# Side-chain replacements in a minibinder for a flavin reductase like protein

The target was a flavin reductase like domain-containing protein from Actinomycetota.

Target sequence: MTPHPGLGHVPAGQDGEAYARLRRRVLWSMPTGLYVVGSRAGGTRNLMTLSWASQLSLEPKLVGISVERQALTHRLVADGGVFSLCLIDRHDRAMVRKFVKPLSETEPVDPAAPVGSSLGGFAVHQESTGAPVLDQALAWLDCQVRQAVPVGTHTLFVGEVVDAGFATAEDTPVLRMEDTRMSYGG

Starting binder sequence: GNGRLIHMLYQIILDIAISNRMYKSDEEGLKSFKMYVEDSVDWLKDFGRKDLAEEFEKRAKEYENKPAKESAYAAIKIAIDVIDILDEEN

This is the structural model for those sequences.
């Protein structure tokens, strides 16, 4: 698969390049959150910024994350069977910058370092599954993978929420303000 | 507000990161880089930010003949710097 496969499906009568540009602009306009996915398999851990996540089921409580197949996170989630989904403050530029670079830059470089203390320069801890959770997360979901569905360039990992929390119980409304901001505009 | 523009720039950043892991040649990677730079510049112009569009384009031009991975990282950094400016204005 190439990074820019041709134009994909183009409706009849459309200029292919102009249509492809329009389609990208529409897709980029979809309201989405901004998250960090934590993953773990054996002694290897990773944190990755991700936008393609959603609740999928009310009972059981299922969430989905769409992860491209060449990412380290893909291998760790597939092999380790767990992931965390961290809601982050999009104004924390250091965190956003760190996790949008290639995954190799966010891996621990010292396998002898204490487990659970830091990852990529950010403090992390564990809840129920062992997946790393950012201490700085506004809220988090801790998940066990129940299904993995190949979907084009990505795999949809379906996880059951087995633990969840807020960074502070008193500050629950902050999360809603950030969601409103992400959906604003035309 | 700058919310929608910032949201779009984050989506482009994520697409650049994914694309950077998927292309099979440096040539394909640089083509992808140039496309995302054009997308970013045009979006900034559409939102009335010709000043930021021109700065984005100027900085990105320095990377047109660099290895594709370096150019992708530069595009991401430029986009984040623009987001920082937009966010401080709010």
């Amino acid at each position: 698969m190439t990074p820019h496969p041709g134009l994909g499906h183009v409706p009849a009568g459309q200029d292919g390049e102009a249509y492809a540009r329009l389609r990208r602009r529409v897709l980029w306009s979809m309201p989405t959150g901004l998250y960090v996915v934590g993953s773990r398999a054996g002694g290897t851990r990773n944190l990755m910024t991700l936008s393609w996540a959603s609740q999928l089921s009310l009972e059981p409580k299922l969430v989905g994350i769409s992860v491209e197949r060449q990412a380290l996170t893909h291998r760790l989630v597939a092999d380790g069977g767990v992931f965390s989904l961290c809601l982050i403050d999009r104004h924390d530029r250091a965190m956003v910058r760190k996790f949008v670079k290639p995954l190799s830059e966010t891996e621990p470089v010292d396998p002898a370092a204490p487990v659970g203390s830091s990852l990529g320069g950010f403090a992390v801890h564990q809840e129920s599954t062992g997946a790393p959770v950012l201490d700085q997360a506004l809220a988090w979901l801790d998940c066990q993978v129940r299904q993995a569905v190949p979907v084009g360039t990505h795999t949809l990992f379906v996880g059951e929420v087995v633990d969840a929390g807020f960074a502070t119980a008193e500050d629950t409304p902050v999360l809603r303000m950030e969601d409103t901001r992400m959906s604003y505009g035309g | 507000g700058n919310g929608r523009l910032i949201h779009m720039l984050y989506q482009i950043i994520l697409d650049i990161a994914i694309s950077n892991r998927m292309y099979k040649s440096d040539e394909e990677g640089l083509k992808s880089f140039k496309m995302y730079v054009e997308d970013s510049v045009d979006w900034l112009k559409d939102f009335g930010r010709k000043d930021l569009a021109e700065e984005f384009e100027k900085r990105a031009k320095e990377y047109e003949n660099k290895p594709a991975k370096e150019s992708a990282y530069a595009a991401i950094k430029i986009a984040i710097d623009v987001i920082d400016i937009l966010d401080e204005e709010n």

All structures and outcomes here are computed predictions, and none was measured in an experiment.

1. The first candidate changed the binder's Tyr73 to Phe in helix 4, where the tyrosine rested against the target's Pro102. When this replacement was introduced, the predicted complex was weaker, so the starting design remained the baseline. The variant could not be placed on the target reliably, which left no contacts to interpret. Phenylalanine is tyrosine without its hydroxyl, so the loss of a polar group may have mattered.

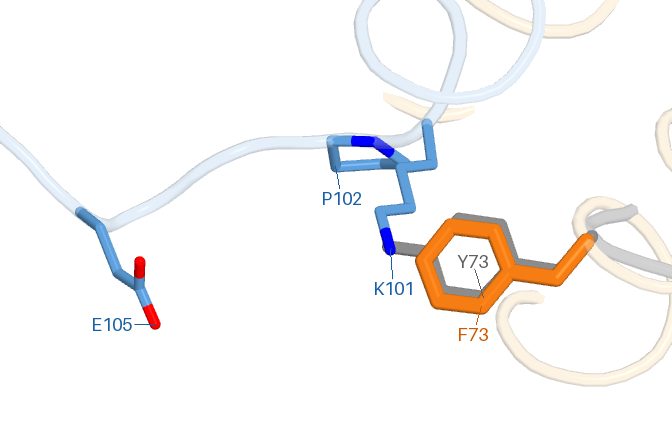
Binder Tyr73 to Phe, with the old side chain in gray, the new one in orange, and the target's Lys101, Pro102 and Glu105 in blue. The close-ups each come from a single predicted structure, whose polar contacts are dashed; a bond that most other predictions lack is treated as absent in the text.

2. Also in helix 4, the binder's Ile80 lay against the target's Arg97. With Ile80 to Phe in the binder, predicted affinity rose sharply, and this candidate became the baseline. The phenylalanine kept the contact with Arg97 and also reached the target's Val96 and Val100. The larger ring probably covered a nonpolar patch on this target helix more fully than isoleucine could. Elsewhere, the binder's Leu14 gained a contact with the target's Leu50, while the binder's Asp84 lost its salt bridge to Arg97.

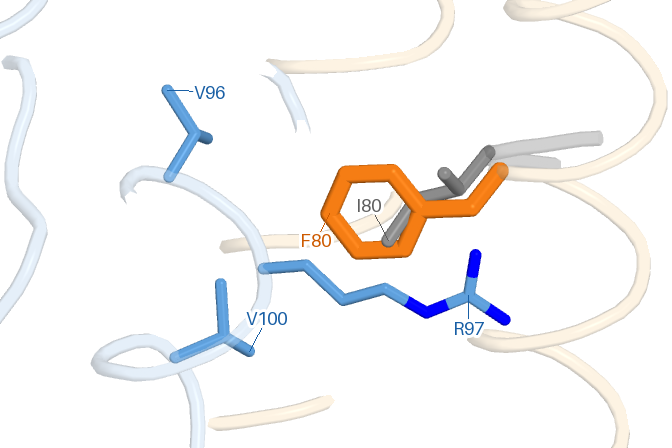
Binder Ile80 to Phe, with the target's Val96, Arg97 and Val100.

3. Lys77 to Asp reversed a charge in the binder's helix 4, where the lysine sat close to the target's similarly positive Arg97. Our calculations indicated that the replacement favored complex formation, and it was carried forward. Asp77 formed salt bridges with the target's Arg97 and Lys101. The likely explanation is that a repulsion became an attraction, with the carboxylate well placed to meet these basic side chains.

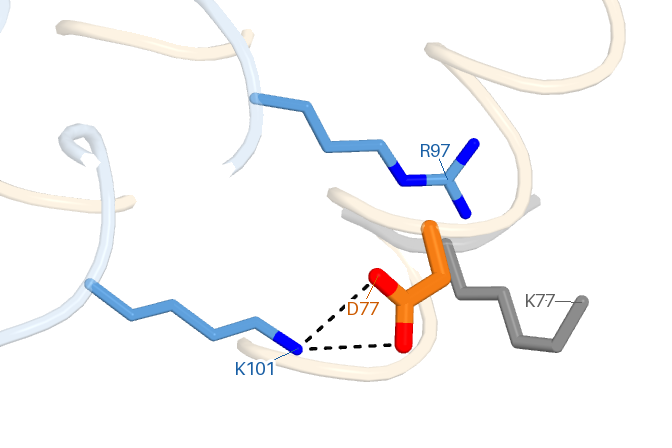
Binder Lys77 to Asp, beside the target's Arg97 and Lys101.

4. One helical turn along, the binder's Asp81 also formed a salt bridge with the target's Arg97. The predicted verdict on Asp81 to Pro was greatly reduced binding, and the baseline stayed as it was. Proline made no lasting contact with the target, and over in helix 1 the binder's Gln11 and Leu14 both lost touch with the target's Ser51. Proline lacks the backbone amide hydrogen that a helix uses for hydrogen bonding, so it may have distorted helix 4 and changed how the whole binder sat.

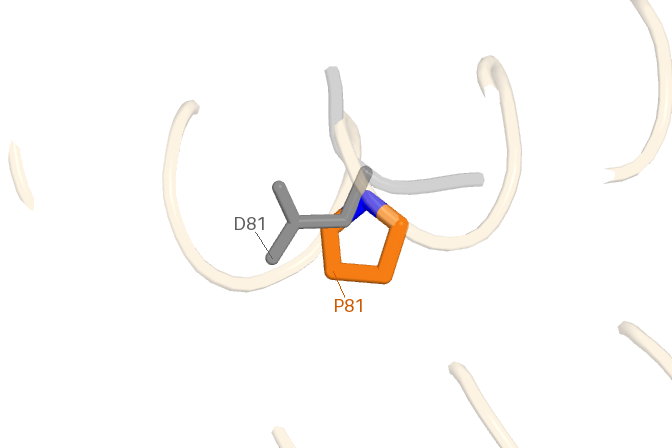
Binder Asp81 to Pro, with the old binder laid onto the new pose and no target residue near enough to be drawn.

5. In helix 1, the binder's Gln11 pressed against the target's Trp28 and hydrogen-bonded to its Thr32 and Ser51. The Gln11 to Trp variant, built from the baseline, was predicted to be a much weaker binder and was set aside. The new ring touched the target's Trp28, Thr32 and Trp52 and hydrogen-bonded to the backbone of Trp28, but the bonds to Thr32 and Ser51 were gone. Extra packing apparently could not replace the specific polar fit of the glutamine amide.

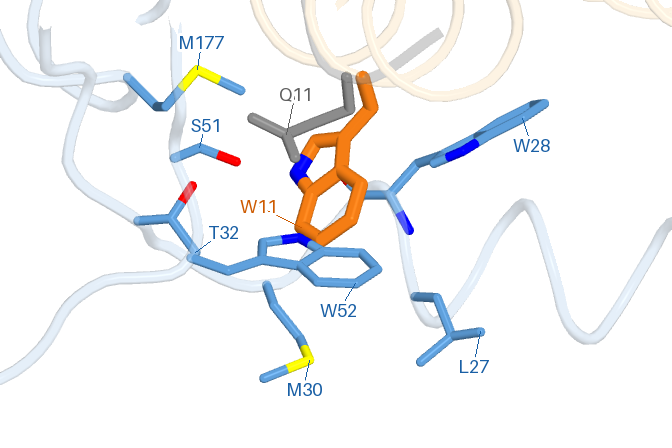
Binder Gln11 to Trp, among target residues including Trp28, Thr32, Ser51 and Trp52.

6. The binder's Trp43, in helix 2, leaned on the target's Arg25. Once Trp43 to Leu was made, the modelled interaction was strengthened, and the leucine joined Phe80 and Asp77 in the baseline. Leu43 still lay against Arg25. Its binder neighbor Asp42 gave up a salt bridge with the target's Arg21 and gained a backbone hydrogen bond with Arg25. A smaller side chain well suited to a helix may have let helix 2 settle more comfortably, though the contacts alone did not establish a cause.

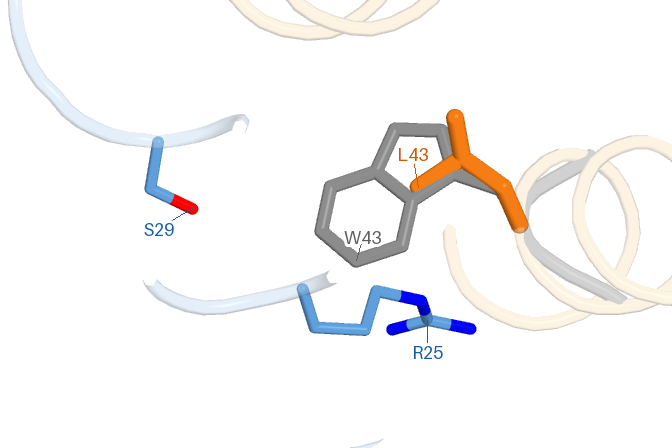
Binder Trp43 to Leu, with the target's Arg25 and Ser29.

7. Ile12 to Met altered a residue in the binder's helix 1 that touched the target's Trp28. When it was introduced, the predicted complex was about as tight as before, and the baseline kept its isoleucine. Methionine rested on the same tryptophan. A branched nonpolar side chain and a flexible one seemed to serve this contact equally well.

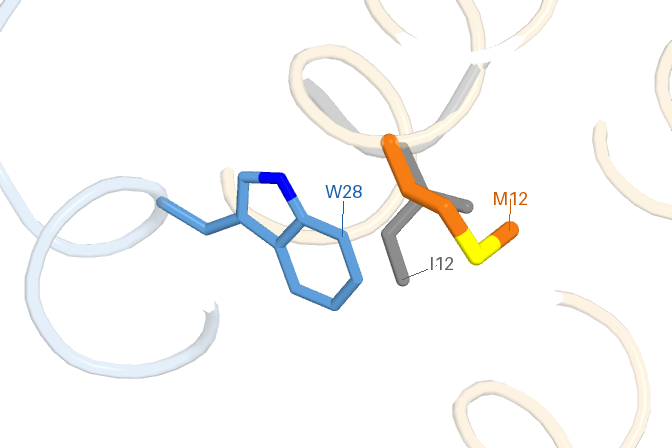
Binder Ile12 to Met, next to the target's Trp28.

8. The adjacent binder residue, Ile13, sat against the target's Val100. With Ile13 to Asn in the binder, computed affinity held roughly steady, and the replacement was not adopted. Asparagine only grazed Val100, while the binder's Leu14 picked up a contact with it. Since the binder's Phe80 also covered that valine, the isoleucine was probably dispensable.

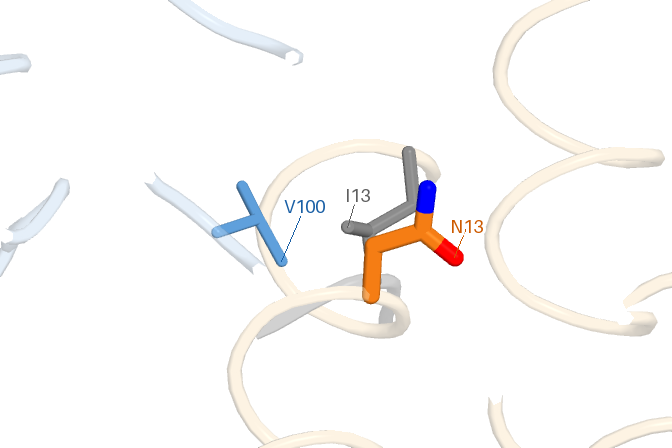
Binder Ile13 to Asn, with the target's Val100.

9. Tyr10 to Arg replaced a ring in the binder's helix 1 that contacted the target's Leu34 and Val96. Our calculations indicated that this was about neutral toward complex formation, so the baseline stood. Arginine kept the Leu34 contact, lost Val96, and lay along the target's Arg90, hydrogen-bonding to its backbone. That also brought positive charges close together, and the gains and costs may have roughly cancelled.

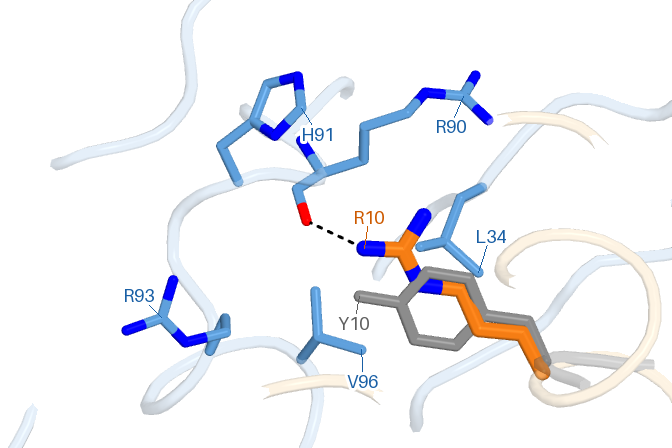
Binder Tyr10 to Arg, with the target's Leu34, Arg90, His91, Arg93 and Val96.

10. Back in helix 4, the binder's Asp77 was paired with the target's Arg97 and Lys101. The computed verdict on Asp77 to Leu was reduced binding, and aspartate was retained. Leucine lost the salt bridges and found no stable partner on the target. Read alongside candidate 3, this suggested that avoiding a positive charge was only part of the benefit at this position: the negative charge made a contribution of its own.

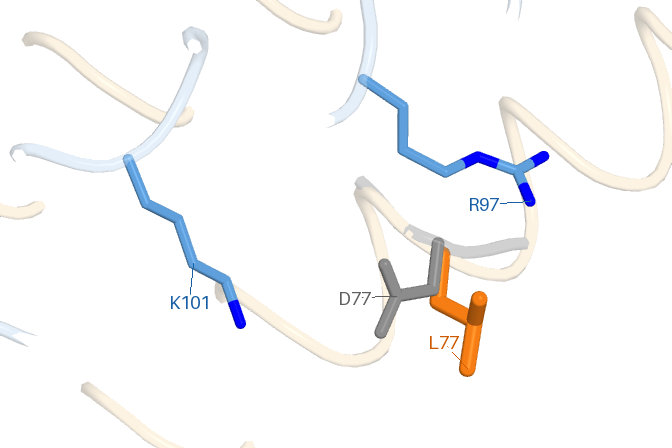
Binder Asp77 to Leu, beside the target's Arg97 and Lys101.

11. Gln11 to Val put a small nonpolar side chain where the binder's glutamine touched the target's Trp28 and hydrogen-bonded to its Thr32 and Ser51. Compared with the baseline, this variant was the weaker binder in the predictions, and it was dropped. Valine still touched Trp28, but its side chain could form no hydrogen bonds. Both a larger and a smaller replacement had now lost the bonds to Thr32 and Ser51 and fared worse, pointing to those bonds as the likely value of glutamine.

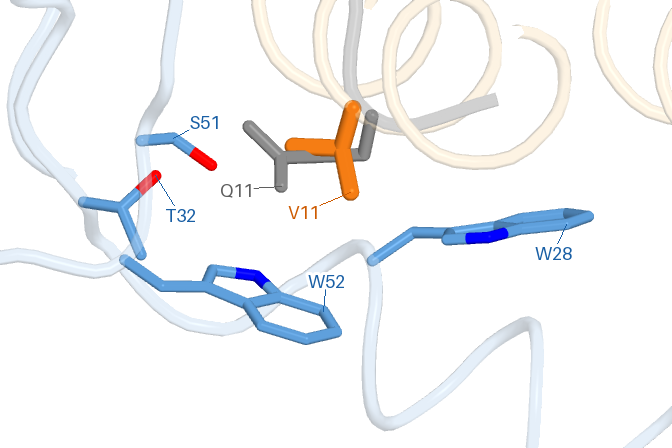
Binder Gln11 to Val, with the target's Trp28, Thr32, Ser51 and Trp52.

12. In the current baseline, the binder's Tyr73 lay against the target's Lys101 and hydrogen-bonded to its Glu105. Once Tyr73 to Asn was made, the predicted interaction was essentially preserved, and the baseline did not change. Asparagine kept the Lys101 contact without the bond to Glu105, and the binder's Ile76 also reached Lys101. Neither the ring nor that bond seemed essential. A preference for a polar residue would fit both this result and candidate 1, although their baselines differed.

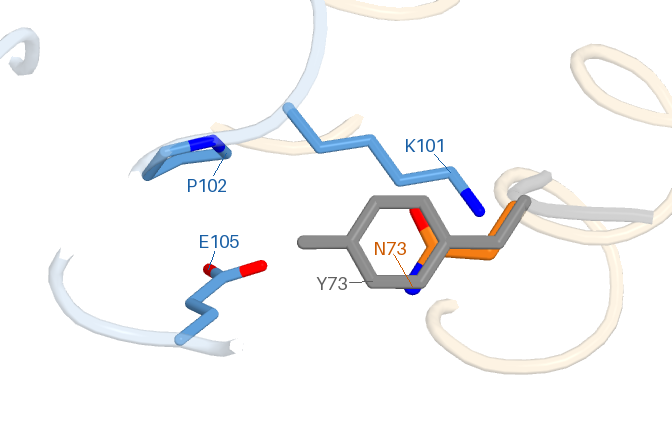
Binder Tyr73 to Asn, with the target's Lys101, Pro102 and Glu105.

13. The binder's Ile18, in helix 1, contacted the target's Glu68 and His154. When Ile18 to Glu was introduced, the modelled complex was little different in strength, and isoleucine stayed. The glutamate remained against Glu68 and formed a hydrogen bond with His154. Any benefit from that bond may have been offset by placing one acidic side chain beside another.

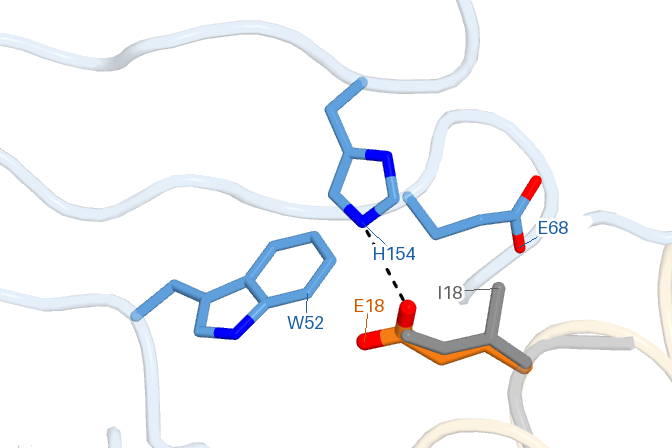
Binder Ile18 to Glu, with the target's Trp52, Glu68 and His154.

14. Asn90, at the binder's C-terminal end, had no persistent contact with the target. With Asn90 to Tyr in the binder, predicted affinity stayed about level, and the replacement was not carried forward. Tyrosine found no steady partner either, probably because this end of the chain lay outside the working interface.

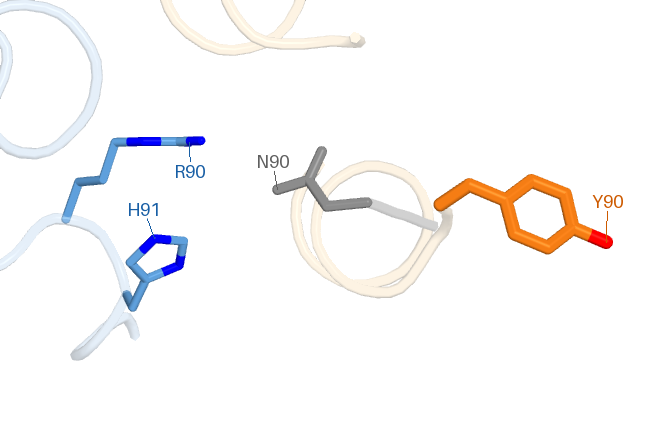
Binder Asn90 to Tyr, with the target's Arg90 and His91.

15. Asp81 to Trp placed a bulky ring in the binder's helix 4, where aspartate formed a salt bridge with the target's Arg97. Our calculations indicated little effect on complex formation, and the baseline was kept. Tryptophan lost the salt bridge and made no lasting target contact. That bridge therefore looked expendable, which suggested that the large penalty in candidate 4 came mainly from proline's effect on the backbone.

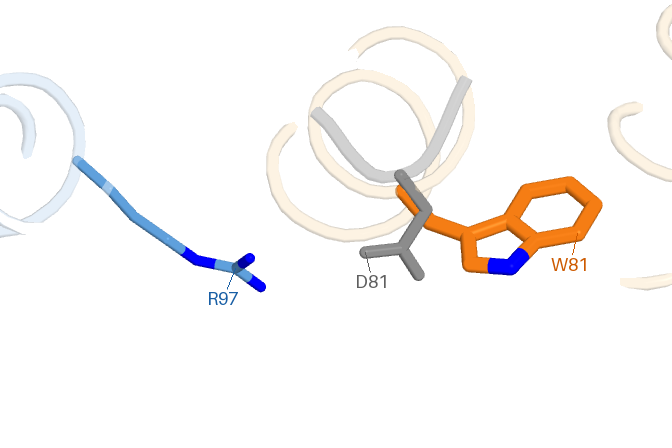
Binder Asp81 to Trp, with the target's Arg97.

16. In helix 1, the binder's Asp15 hydrogen-bonded to the target's Trp28. The predicted verdict on Asp15 to Tyr was essentially unchanged binding, so aspartate remained. Tyrosine gave up the hydrogen bond and instead nestled against the target's Trp28 and Trp52. Aromatic packing appeared to be worth about as much as the polar contact it displaced.

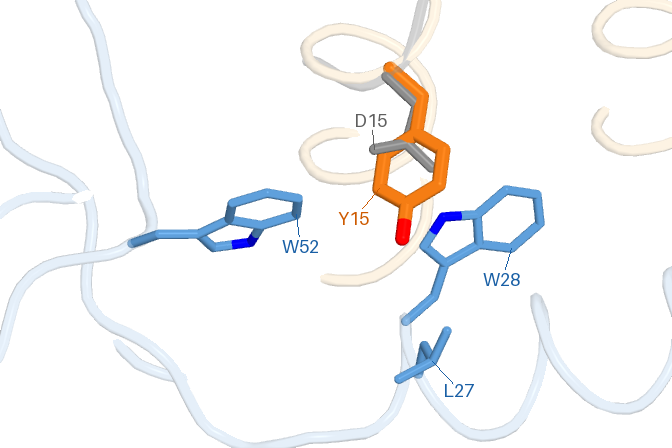
Binder Asp15 to Tyr, with the target's Leu27, Trp28 and Trp52.

17. The binder's Asp87, in helix 4, hydrogen-bonded to the target's His91 and formed a salt bridge with its Arg93. The Asp87 to Glu variant was predicted to bind neither appreciably more nor less strongly than the baseline, and it was not adopted. Glutamate kept the His91 bond and touched Arg93, but its salt bridge moved to the target's Arg90. With arginines at different distances, either length of acidic side chain seemed able to find a partner.

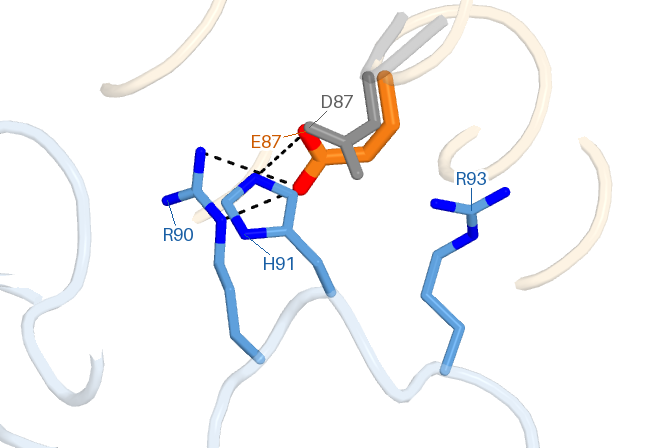
Binder Asp87 to Glu, with the target's Arg90, His91 and Arg93.

The best design overall was candidate 6, which combined Ile80 to Phe, Lys77 to Asp and Trp43 to Leu. It ranked far above the starting design in the predictions, and its interface was modelled with confidence.

Final binder sequence: GNGRLIHMLYQIILDIAISNRMYKSDEEGLKSFKMYVEDSVDLLKDFGRKDLAEEFEKRAKEYENKPAKESAYAAIDIAFDVIDILDEEN

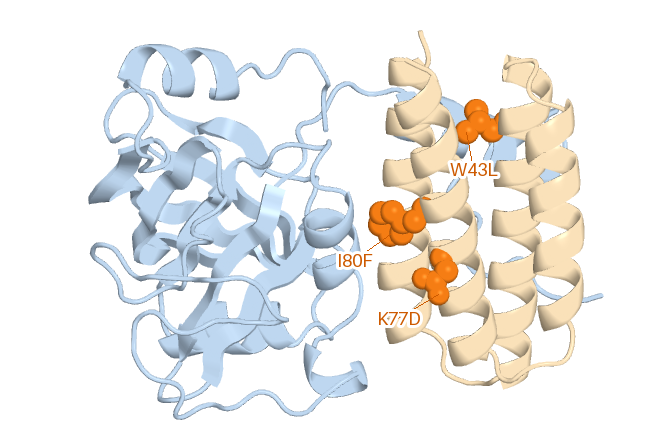
The whole final complex, with the target in pale blue, the binder in pale orange, and the side chains that differ from the start as orange spheres.

Against this target, the predictions favor a binder whose helix 4 matches both the nonpolar and the basic character of the surface opposite. At binder position 80, that means a large hydrophobic ring such as phenylalanine over the target's Val96, Arg97 and Val100. At binder position 77, it means an acid facing the target's Arg97 and Lys101. The binder's Asp84 and Asp87 continued this acidic face toward the target's Arg93, with glutamate serving about equally well at 87.

In helix 1, the predictions favor glutamine at binder position 11, hydrogen-bonded to the target's Thr32 and Ser51. Around it, the binder's Met8 and Ile12, together with Tyr36 from helix 2, gathered on the target's Trp28. In helix 2, they favor leucine over tryptophan at position 43, against the target's Arg25. The binder's His7 bonded to the target backbone, and its Asp39 and Asp46 paired with the target's Arg24 and Arg25, but these residues were never varied, so their importance is untested.

The predictions argue against proline at position 81 within helix 4, lysine or leucine at 77, and replacements at 11 that give up the glutamine's hydrogen bonds. Phenylalanine at 73 was also disfavored, for less certain reasons. Binder positions 10, 12, 13, 15, 18 and 90 each accepted the one replacement tried, as 73 accepted asparagine and 81 tryptophan, so they appear to offer some freedom, though none of those changes improved predicted binding.